The site on this Streptomyces anti-sigma factor antagonist poses a problem of mixed chemistry. Its helices present oily leucines beside charged arginines, with acidic residues in nearby loops, so a binder must cover nonpolar surface without stranding charges away from water. All structures and binding effects here are computed, not measured.

Target sequence: MTVEITPDGTVAVGGEIDSAGAPRLYRSLRAALALHPEGVRLDLGGVTFCDCAGLRALLTARSAWLARAARVARRRSPGGHPALTPGTPLLLGPTSPRMARLLRLTGTEGLFLPPRAGRDQ

The starting design, a 66-residue minibinder: PDLEDLSDEELDRLMEPFRRAILASISRSDDPREKQAVSDFFKFVAKTSRRKAILRNIYRHLRAAQ

Computed backbone of the complex, before any changes:
């Protein structure tokens, strides 16, 4: 499994993502989001297989970013309800057929797509 | 409706048609690793303390895709 963080804010992953590679994927996603706090683009076009450990790494990195964003928003508006539409910290780019099918079968694909106006409040 | 206000039972009821569609798709899969990955993911969701939040997000996306 390969993971590369490009200067433009793309995280490119190749090969099979399993329990052996998932911790490194997670750390790479956290590092990329630290460098690009607005979000990063996922290039999963080279992913030949992904299991539950790989999917959990994506979800956990996303959840960590959202928790941080909500904390920052509360500091800017103390005592008020933050009226933020959360961004998409891990935005899907190229995606292999097998990776795309896993995301569809688990119902998680939309977590990595841009929010639709007026529906994700 | 506000999905954050749903009980676990109400959310499970809303998810049922999508669960049936997912099970049908998995039953047609020729790839045992894919079947295992999907099965393990939903076992993880069932055991996590964030079950309701994860299912709410999955349901919101699946509803919007229809």
């Amino acid at each position: 499994m390969t993971v590369e963080i490009t200067p433009d804010g793309t995280v490119a992953v190749g090969g099979e993502i399993d329990s052996a590679g998932a911790p490194r994927l997670y750390r790479s996603l956290r590092a990329a989001l630290a460098l690009h706090p607005e979000g990063v683009r996922l290039d999963l076009g080279g992913v030949t297989f992904c299991d539950c450990a790989g999917l959990r790494a994506l979800l956990t990195a996303r959840s960590a970013w959202l928790a941080r964003a909500a904390r920052v928003a509360r500091r800017r508006s103390p005592g008020g309800h933050p009226a933020l539409t959360p961004g998409t910290p891990l935005l899907l780019g190229p995606t292999s057929p097998r990776m795309a099918r896993l995301l569809r079968l688990t119902g998680t694909e939309g977590l990595f797509l841009p929010p639709r106006a007026g529906r994700d409040q | 409706p506000d999905l954050e206000d749903l009980s676990d039972e109400e959310l499970d009821r809303l998810m049922e048609p999508f669960r049936r569609a997912i099970l049908a798709s998995i039953s047609r899969s020729d790839d045992p690793r894919e079947k295992q990955a999907v099965s393990d993911f939903f076992k993880f969701v069932a055991k996590t303390s964030r079950r309701k939040a994860i299912l709410r997000n999955i349901y919101r996306h699946l509803r919007a895709a229809q």

Each trial tests a replacement in the binder against the reference, the best design so far.

## Trial 1

Where does p.Arg33Asp stand relative to the reference?

Prediction: Far behind. The binder's Arg33, in helix 2, forms a salt bridge with target Glu16 and rests against target Phe49, despite the like charge of target Arg98 nearby. The variant has no reliable pose. Aspartate probably repels Glu16 and is too short to cover Phe49.

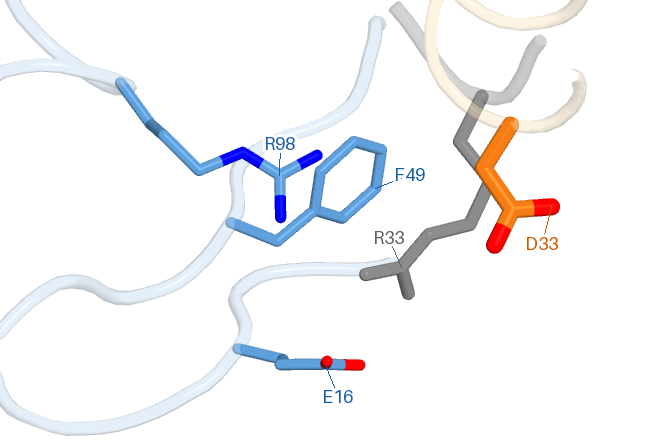
p.Arg33Asp overlaid on the earlier pose near target Glu16, Phe49 and Arg98, with the old side chain gray, the new one orange and target residues blue. Here and below, any dashes link polar atoms that lie close in one sampled model; the description keeps to bonds found in a majority of the models.

## Trial 2

True or false: p.Phe42Glu weakens binding.

Prediction: True, by a wide margin. The binder's Phe42, in helix 2, lies against target Thr106; with glutamate, no dependable pose emerges. A charge may be costly in this nonpolar setting, or the ring may support the binder's fold.

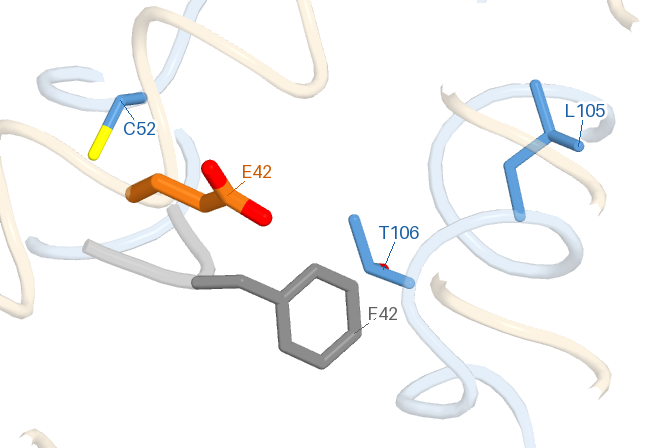
p.Phe42Glu overlaid on the earlier pose near target Cys52, Leu105 and Thr106.

## Trial 3

Would ordering p.Arg60Lys give me a better binder?

Prediction: No, a roughly equivalent one. The binder's Arg60, in helix 3, only grazes target Arg119, and lysine keeps the charge without any lasting contact. Binder His61 loses its hydrogen bond to the target's Gly110 backbone at no evident cost.

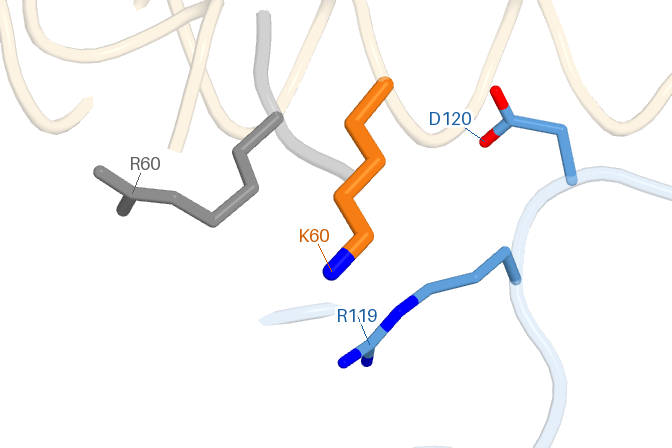
p.Arg60Lys near target Arg119 and Asp120.

## Trial 4

Is p.Arg50Lys beneficial, detrimental or neutral?

Prediction: Essentially neutral. At this binder loop position, arginine and lysine both just brush target Ser63. One long, positive side chain apparently substitutes for the other.

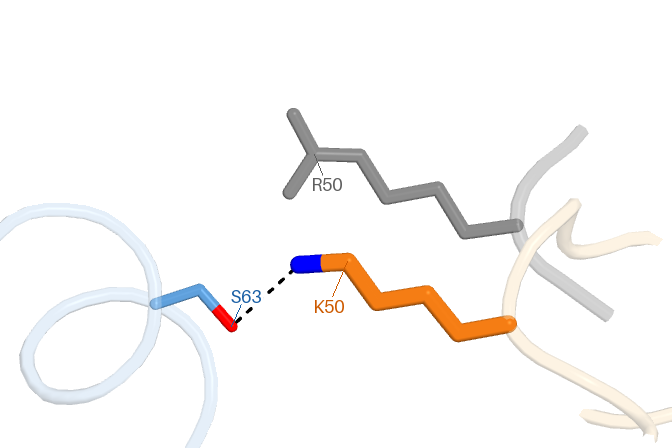
p.Arg50Lys near target Ser63.

## Trial 5

Does p.His61Ser lose or gain affinity?

Prediction: Neither, to any clear degree. The binder's His61, in helix 3, touches target Glu109 and Gly110 and hydrogen-bonds to the Gly110 backbone. Serine gives up Glu109 but keeps both interactions with Gly110, suggesting that the ring is dispensable here.

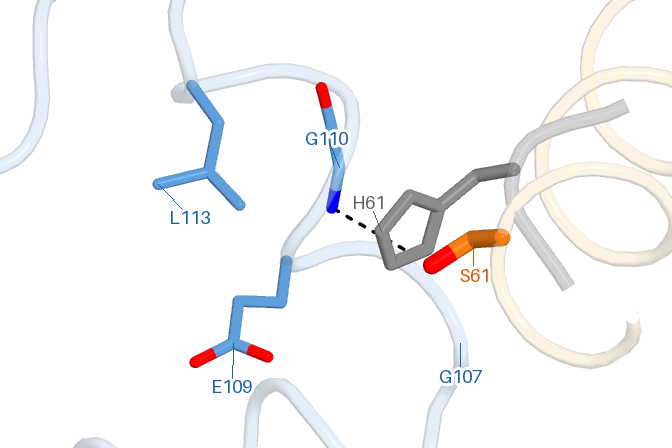
p.His61Ser near target Gly107, Glu109, Gly110 and Leu113.

## Trial 6

How does p.Ile22Thr compare with the reference?

Prediction: Far ahead. The binder's Ile22, in helix 1, sits against target Leu105. Threonine, also branched, preserves that contact and adds a hydrogen bond to the Leu105 backbone, which plausibly anchors the helix. Binder Phe18 gains target Thr106 and Gly107, while binder Phe42 leaves Thr106. This variant becomes the reference.

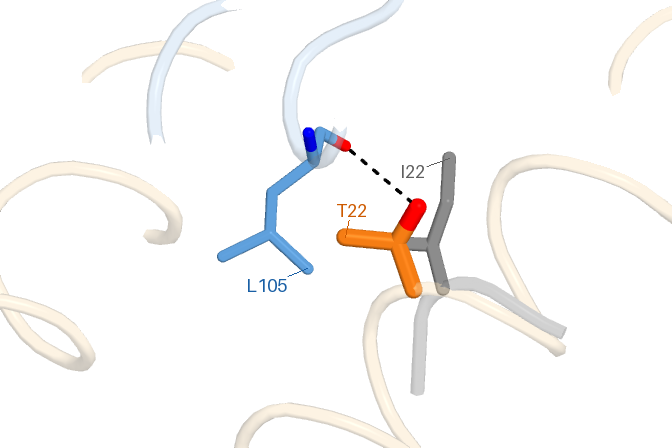
p.Ile22Thr beside target Leu105.

## Trial 7

True or false: p.Phe44Met weakens binding.

Prediction: False; it binds about as well. The binder's Phe44, in helix 2, leans on target Arg56. Methionine does too, and also reaches target Cys52. Nonpolar bulk seems sufficient, aromatic or not, and the reference stays.

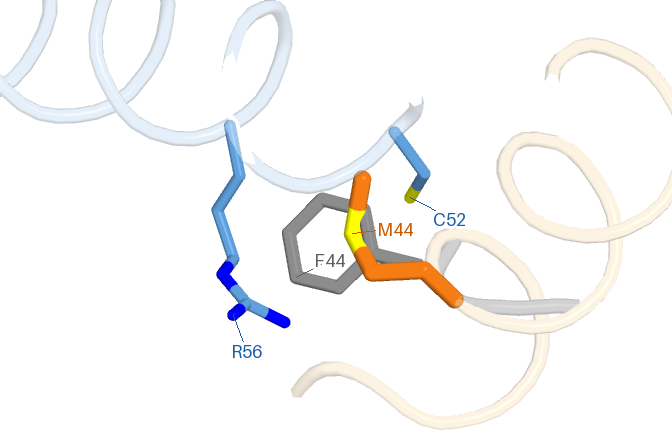
p.Phe44Met near target Cys52 and Arg56.

## Trial 8

Would ordering p.Pro32Glu give me a better binder?

Prediction: Yes, a better one. Neither residue at this position, at the start of binder helix 2, holds a contact with the target, so contacts do not explain the gain. Glutamate may suit the helix's amino end or the arginine-rich target. The replacement joins Thr22 in the reference.

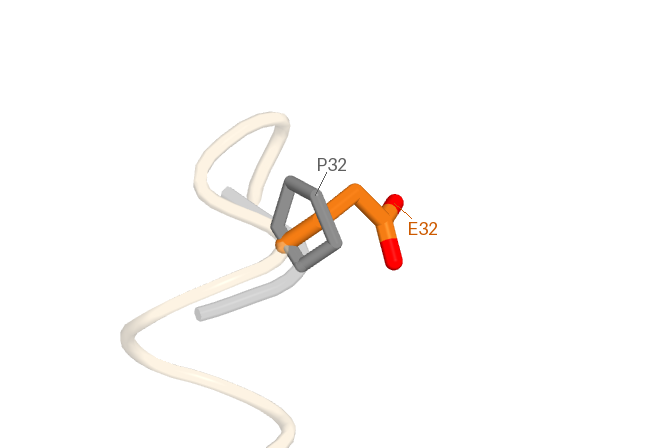
p.Pro32Glu, with no target residue close enough to draw.

## Trial 9

Is p.Ile58Leu beneficial, detrimental or neutral?

Prediction: Beneficial. The binder's Ile58, in helix 3, meets target Gly107 and Thr108. Leucine keeps Thr108 and trades Gly107 for target Leu111. Branching farther from the backbone probably fits this nonpolar patch better, and leucine also favors helices. The reference now carries Thr22, Glu32 and Leu58.

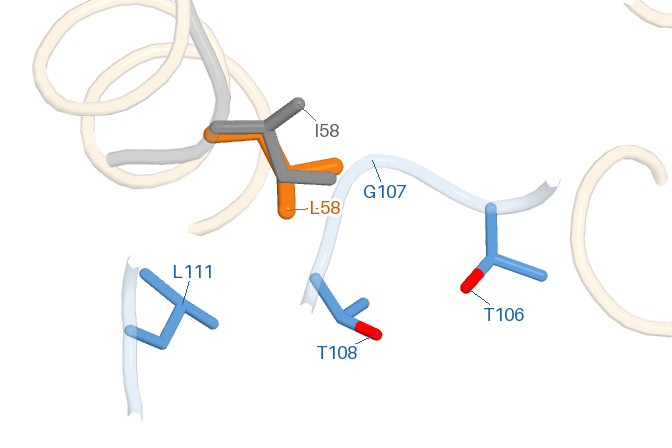
p.Ile58Leu near target Thr106, Gly107, Thr108 and Leu111.

## Trial 10

Does p.Leu55Thr lose or gain affinity?

Prediction: It loses a great deal. Neither residue at this helix 3 position engages the target. Yet binder Phe18, Phe41 and Leu58 lose target Leu105, Cys52 and Leu111, respectively. Binder Ile54 gains target Leu59, and binder Arg51 nears the like-charged target Arg56. Leucine may be needed to hold the binder's helices in place.

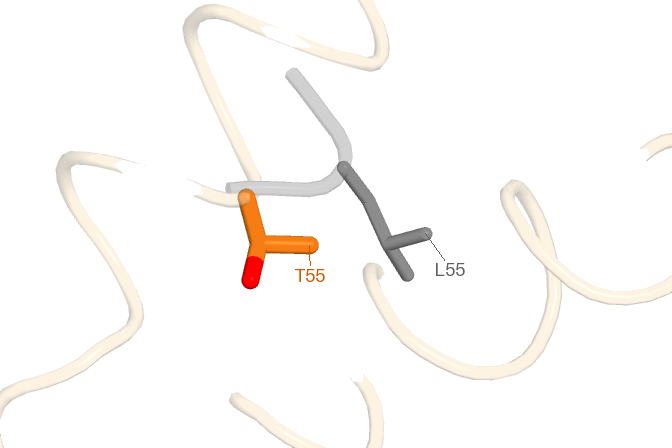
p.Leu55Thr, with no target residue close enough to draw.

## Trial 11

Where does p.His61Gln stand relative to the reference?

Prediction: Far behind. The binder's His61 now touches target Gly110 and Leu111 and hydrogen-bonds to the Gly110 backbone. Glutamine retains only the nonbonded touch on Gly110, and binder Phe18 loses target Leu105. Serine kept the hydrogen bond in an earlier reference, so its loss may matter, although losing it in trial 3 appeared harmless.

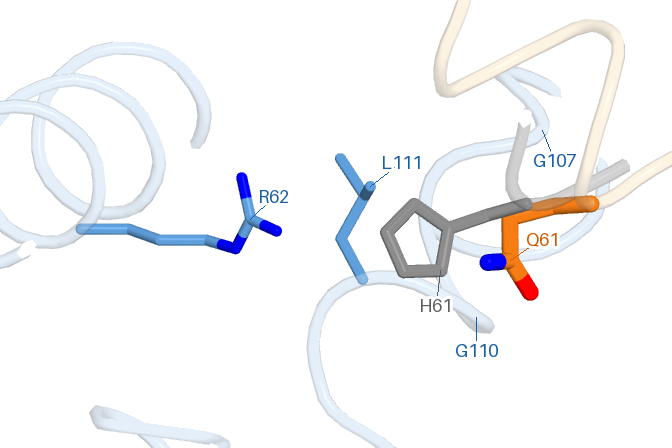
p.His61Gln near target Arg62, Gly107, Gly110 and Leu111.

## Trial 12

True or false: p.Phe18Ile weakens binding.

Prediction: True, and greatly. The binder's Phe18, in helix 1, spans target Leu105, Thr106 and Gly107. Isoleucine holds none of them, presumably lacking the ring's reach. Binder Thr22 also loses its hydrogen bond to target Leu105, and binder Leu58 parts from target Leu111.

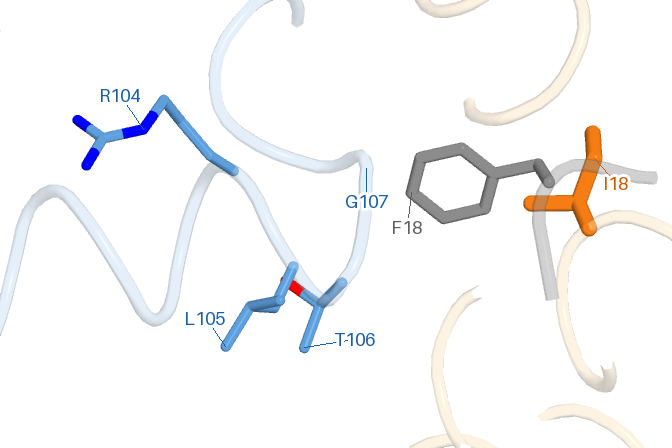
p.Phe18Ile near target Arg104, Leu105, Thr106 and Gly107.

## Trial 13

Would ordering p.Arg51Ala give me a better binder?

Prediction: No, a much worse one. Neither residue at this helix 3 position keeps in touch with the target. Binder Ile54 gains target Leu59, but binder Phe18 and Phe41 lose target Leu105 and Cys52, and binder His61 loses its hydrogen bond to target Gly110. The effect looks indirect, and its cause is unclear.

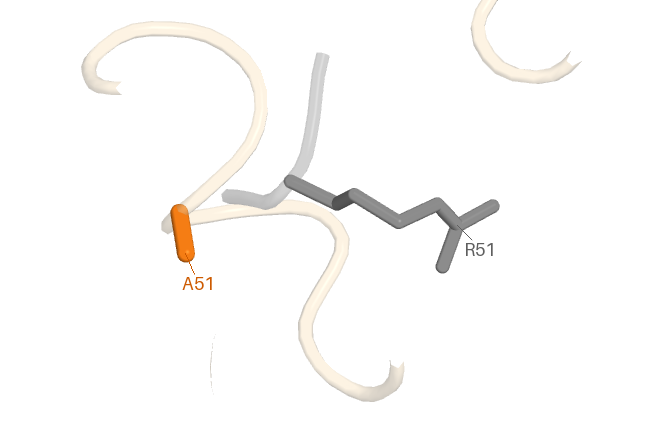
p.Arg51Ala, with the old binder overlaid on the new pose and no target residue close enough to draw.

## Trial 14

Is p.Ser49Pro beneficial, detrimental or neutral?

Prediction: Strongly detrimental. This binder loop position makes no stable target contact with either residue. Proline restricts the backbone and may reshape the turn between helices 2 and 3. Target Leu111 passes from binder His61 to binder Asn57, while binder Phe18 and Phe41 again lose target Leu105 and Cys52.

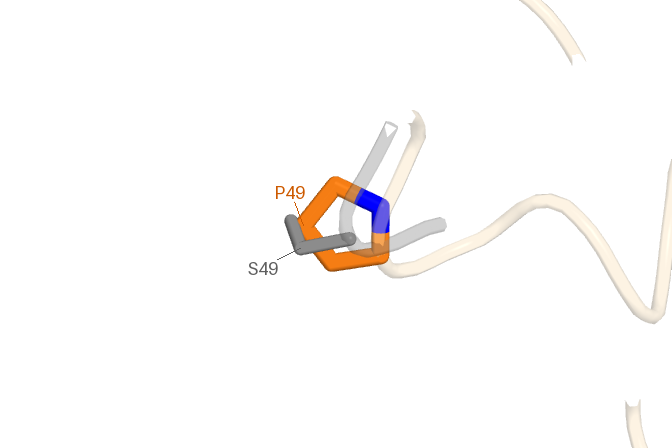
p.Ser49Pro, with no target residue close enough to draw.

## Trial 15

Does p.Thr48Val lose or gain affinity?

Prediction: It loses heavily. In the same binder loop, neither threonine nor valine settles against the target. Their shapes are similar, so the missing hydroxyl may have steadied the turn. Binder Phe18, Phe41 and Leu58 slip from target Leu105, Cys52 and Leu111, respectively.

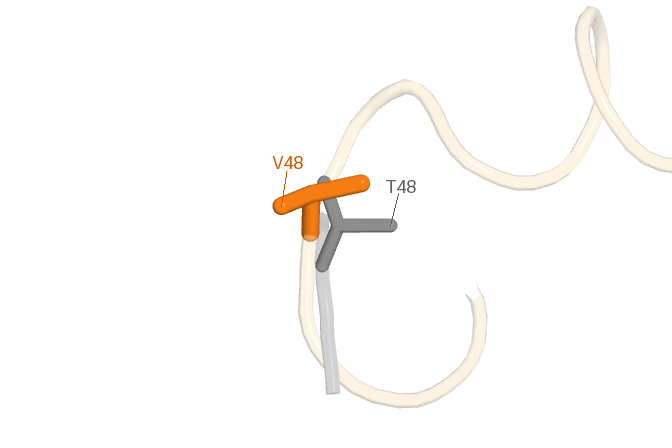
p.Thr48Val, with no target residue close enough to draw.

## Trial 16

How does p.Glu34Asp compare with the reference?

Prediction: Far behind. The binder's Glu34, in helix 2, lies along target Arg101 and Leu105 and forms a salt bridge with Arg101. The shorter aspartate abandons both and pairs with target Arg98. Negative charge alone appears insufficient without the length to place it.

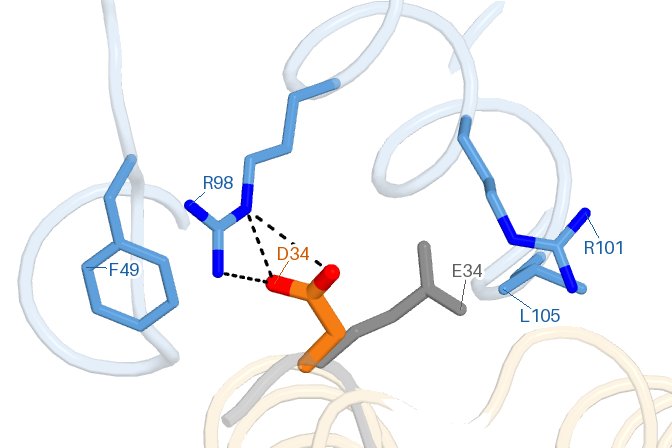
p.Glu34Asp near target Phe49, Arg98, Arg101 and Leu105.

## Trial 17

True or false: p.Glu34Phe weakens binding.

Prediction: True, severely. Phenylalanine keeps the contacts of binder Glu34 with target Arg101 and Leu105 and adds target Leu102, but cannot form the salt bridge. Binder Ile26 and Val38 also lose Leu105, perhaps crowded out. Together with the aspartate result, this suggests that both charge and reach matter.

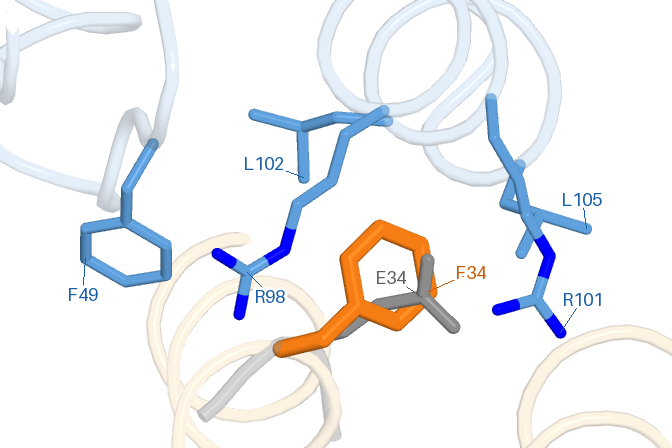
p.Glu34Phe near target Phe49, Arg98, Arg101, Leu102 and Leu105.

## Trial 18

Would ordering p.Arg50Leu give me a better binder?

Prediction: No, a far worse one. The binder's Arg50 skims target Ser63, whereas leucine settles on target Leu59. Binder Ile54 and Asn57 gain target Thr108 and Gly110, but binder Phe18, Phe41 and Leu58 lose target Leu105, Cys52 and Thr108. Since lysine was tolerated earlier, this loop may need a long, charged residue, with leucine drawing the binder into a poorer position.

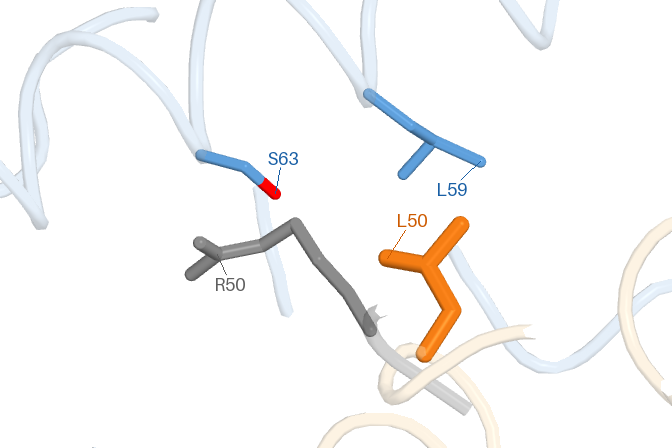
p.Arg50Leu near target Leu59 and Ser63, with the old binder overlaid on the new pose.

## What the target wants

The best design combines p.Ile22Thr, p.Pro32Glu and p.Ile58Leu. It is predicted to bind far better than the starting design, with a confidently modelled interface.

Final sequence: PDLEDLSDEELDRLMEPFRRATLASISRSDDEREKQAVSDFFKFVAKTSRRKAILRNLYRHLRAAQ

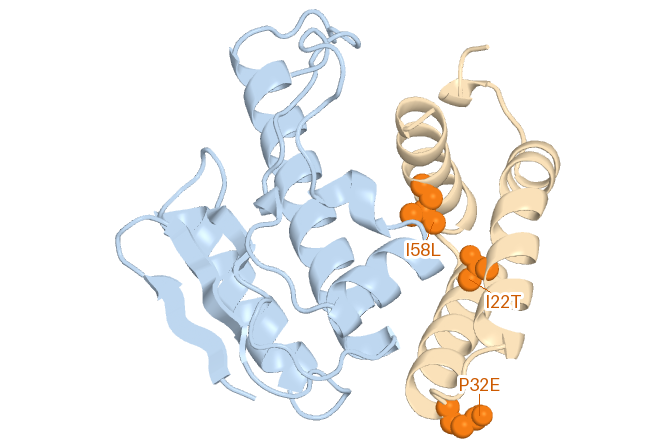
The final complex, with the target pale blue, the binder pale orange and the side chains that differ from the start as orange spheres.

The predictions favor nonpolar cover around the target's Leu105 to Leu111 stretch: an aromatic ring at binder position 18, leucine at 58, and threonine at 22, which adds a backbone hydrogen bond. Binder Ile26 and Val38 also cover target Leu105, and binder Phe41 spans target Cys52, Leu55, Leu59, Thr106 and Thr108, though these positions are untested. Binder position 44 accepts phenylalanine or methionine, and 61 does better with histidine or serine than with glutamine.

Among charges, the predictions favor binder Arg33 facing target Glu16 and binder Glu34 reaching target Arg101. Binder Asp31 pairs with target Arg98, and glutamate is preferred to proline at binder position 32.

They disfavor acids at binder positions 33 and 42, a shorter or aromatic residue at 34, and leucine in place of the positive residue at 50. They also favor keeping binder Thr48, Ser49, Arg51 and Leu55, which make no steady contact with the target but seem to position the residues that do.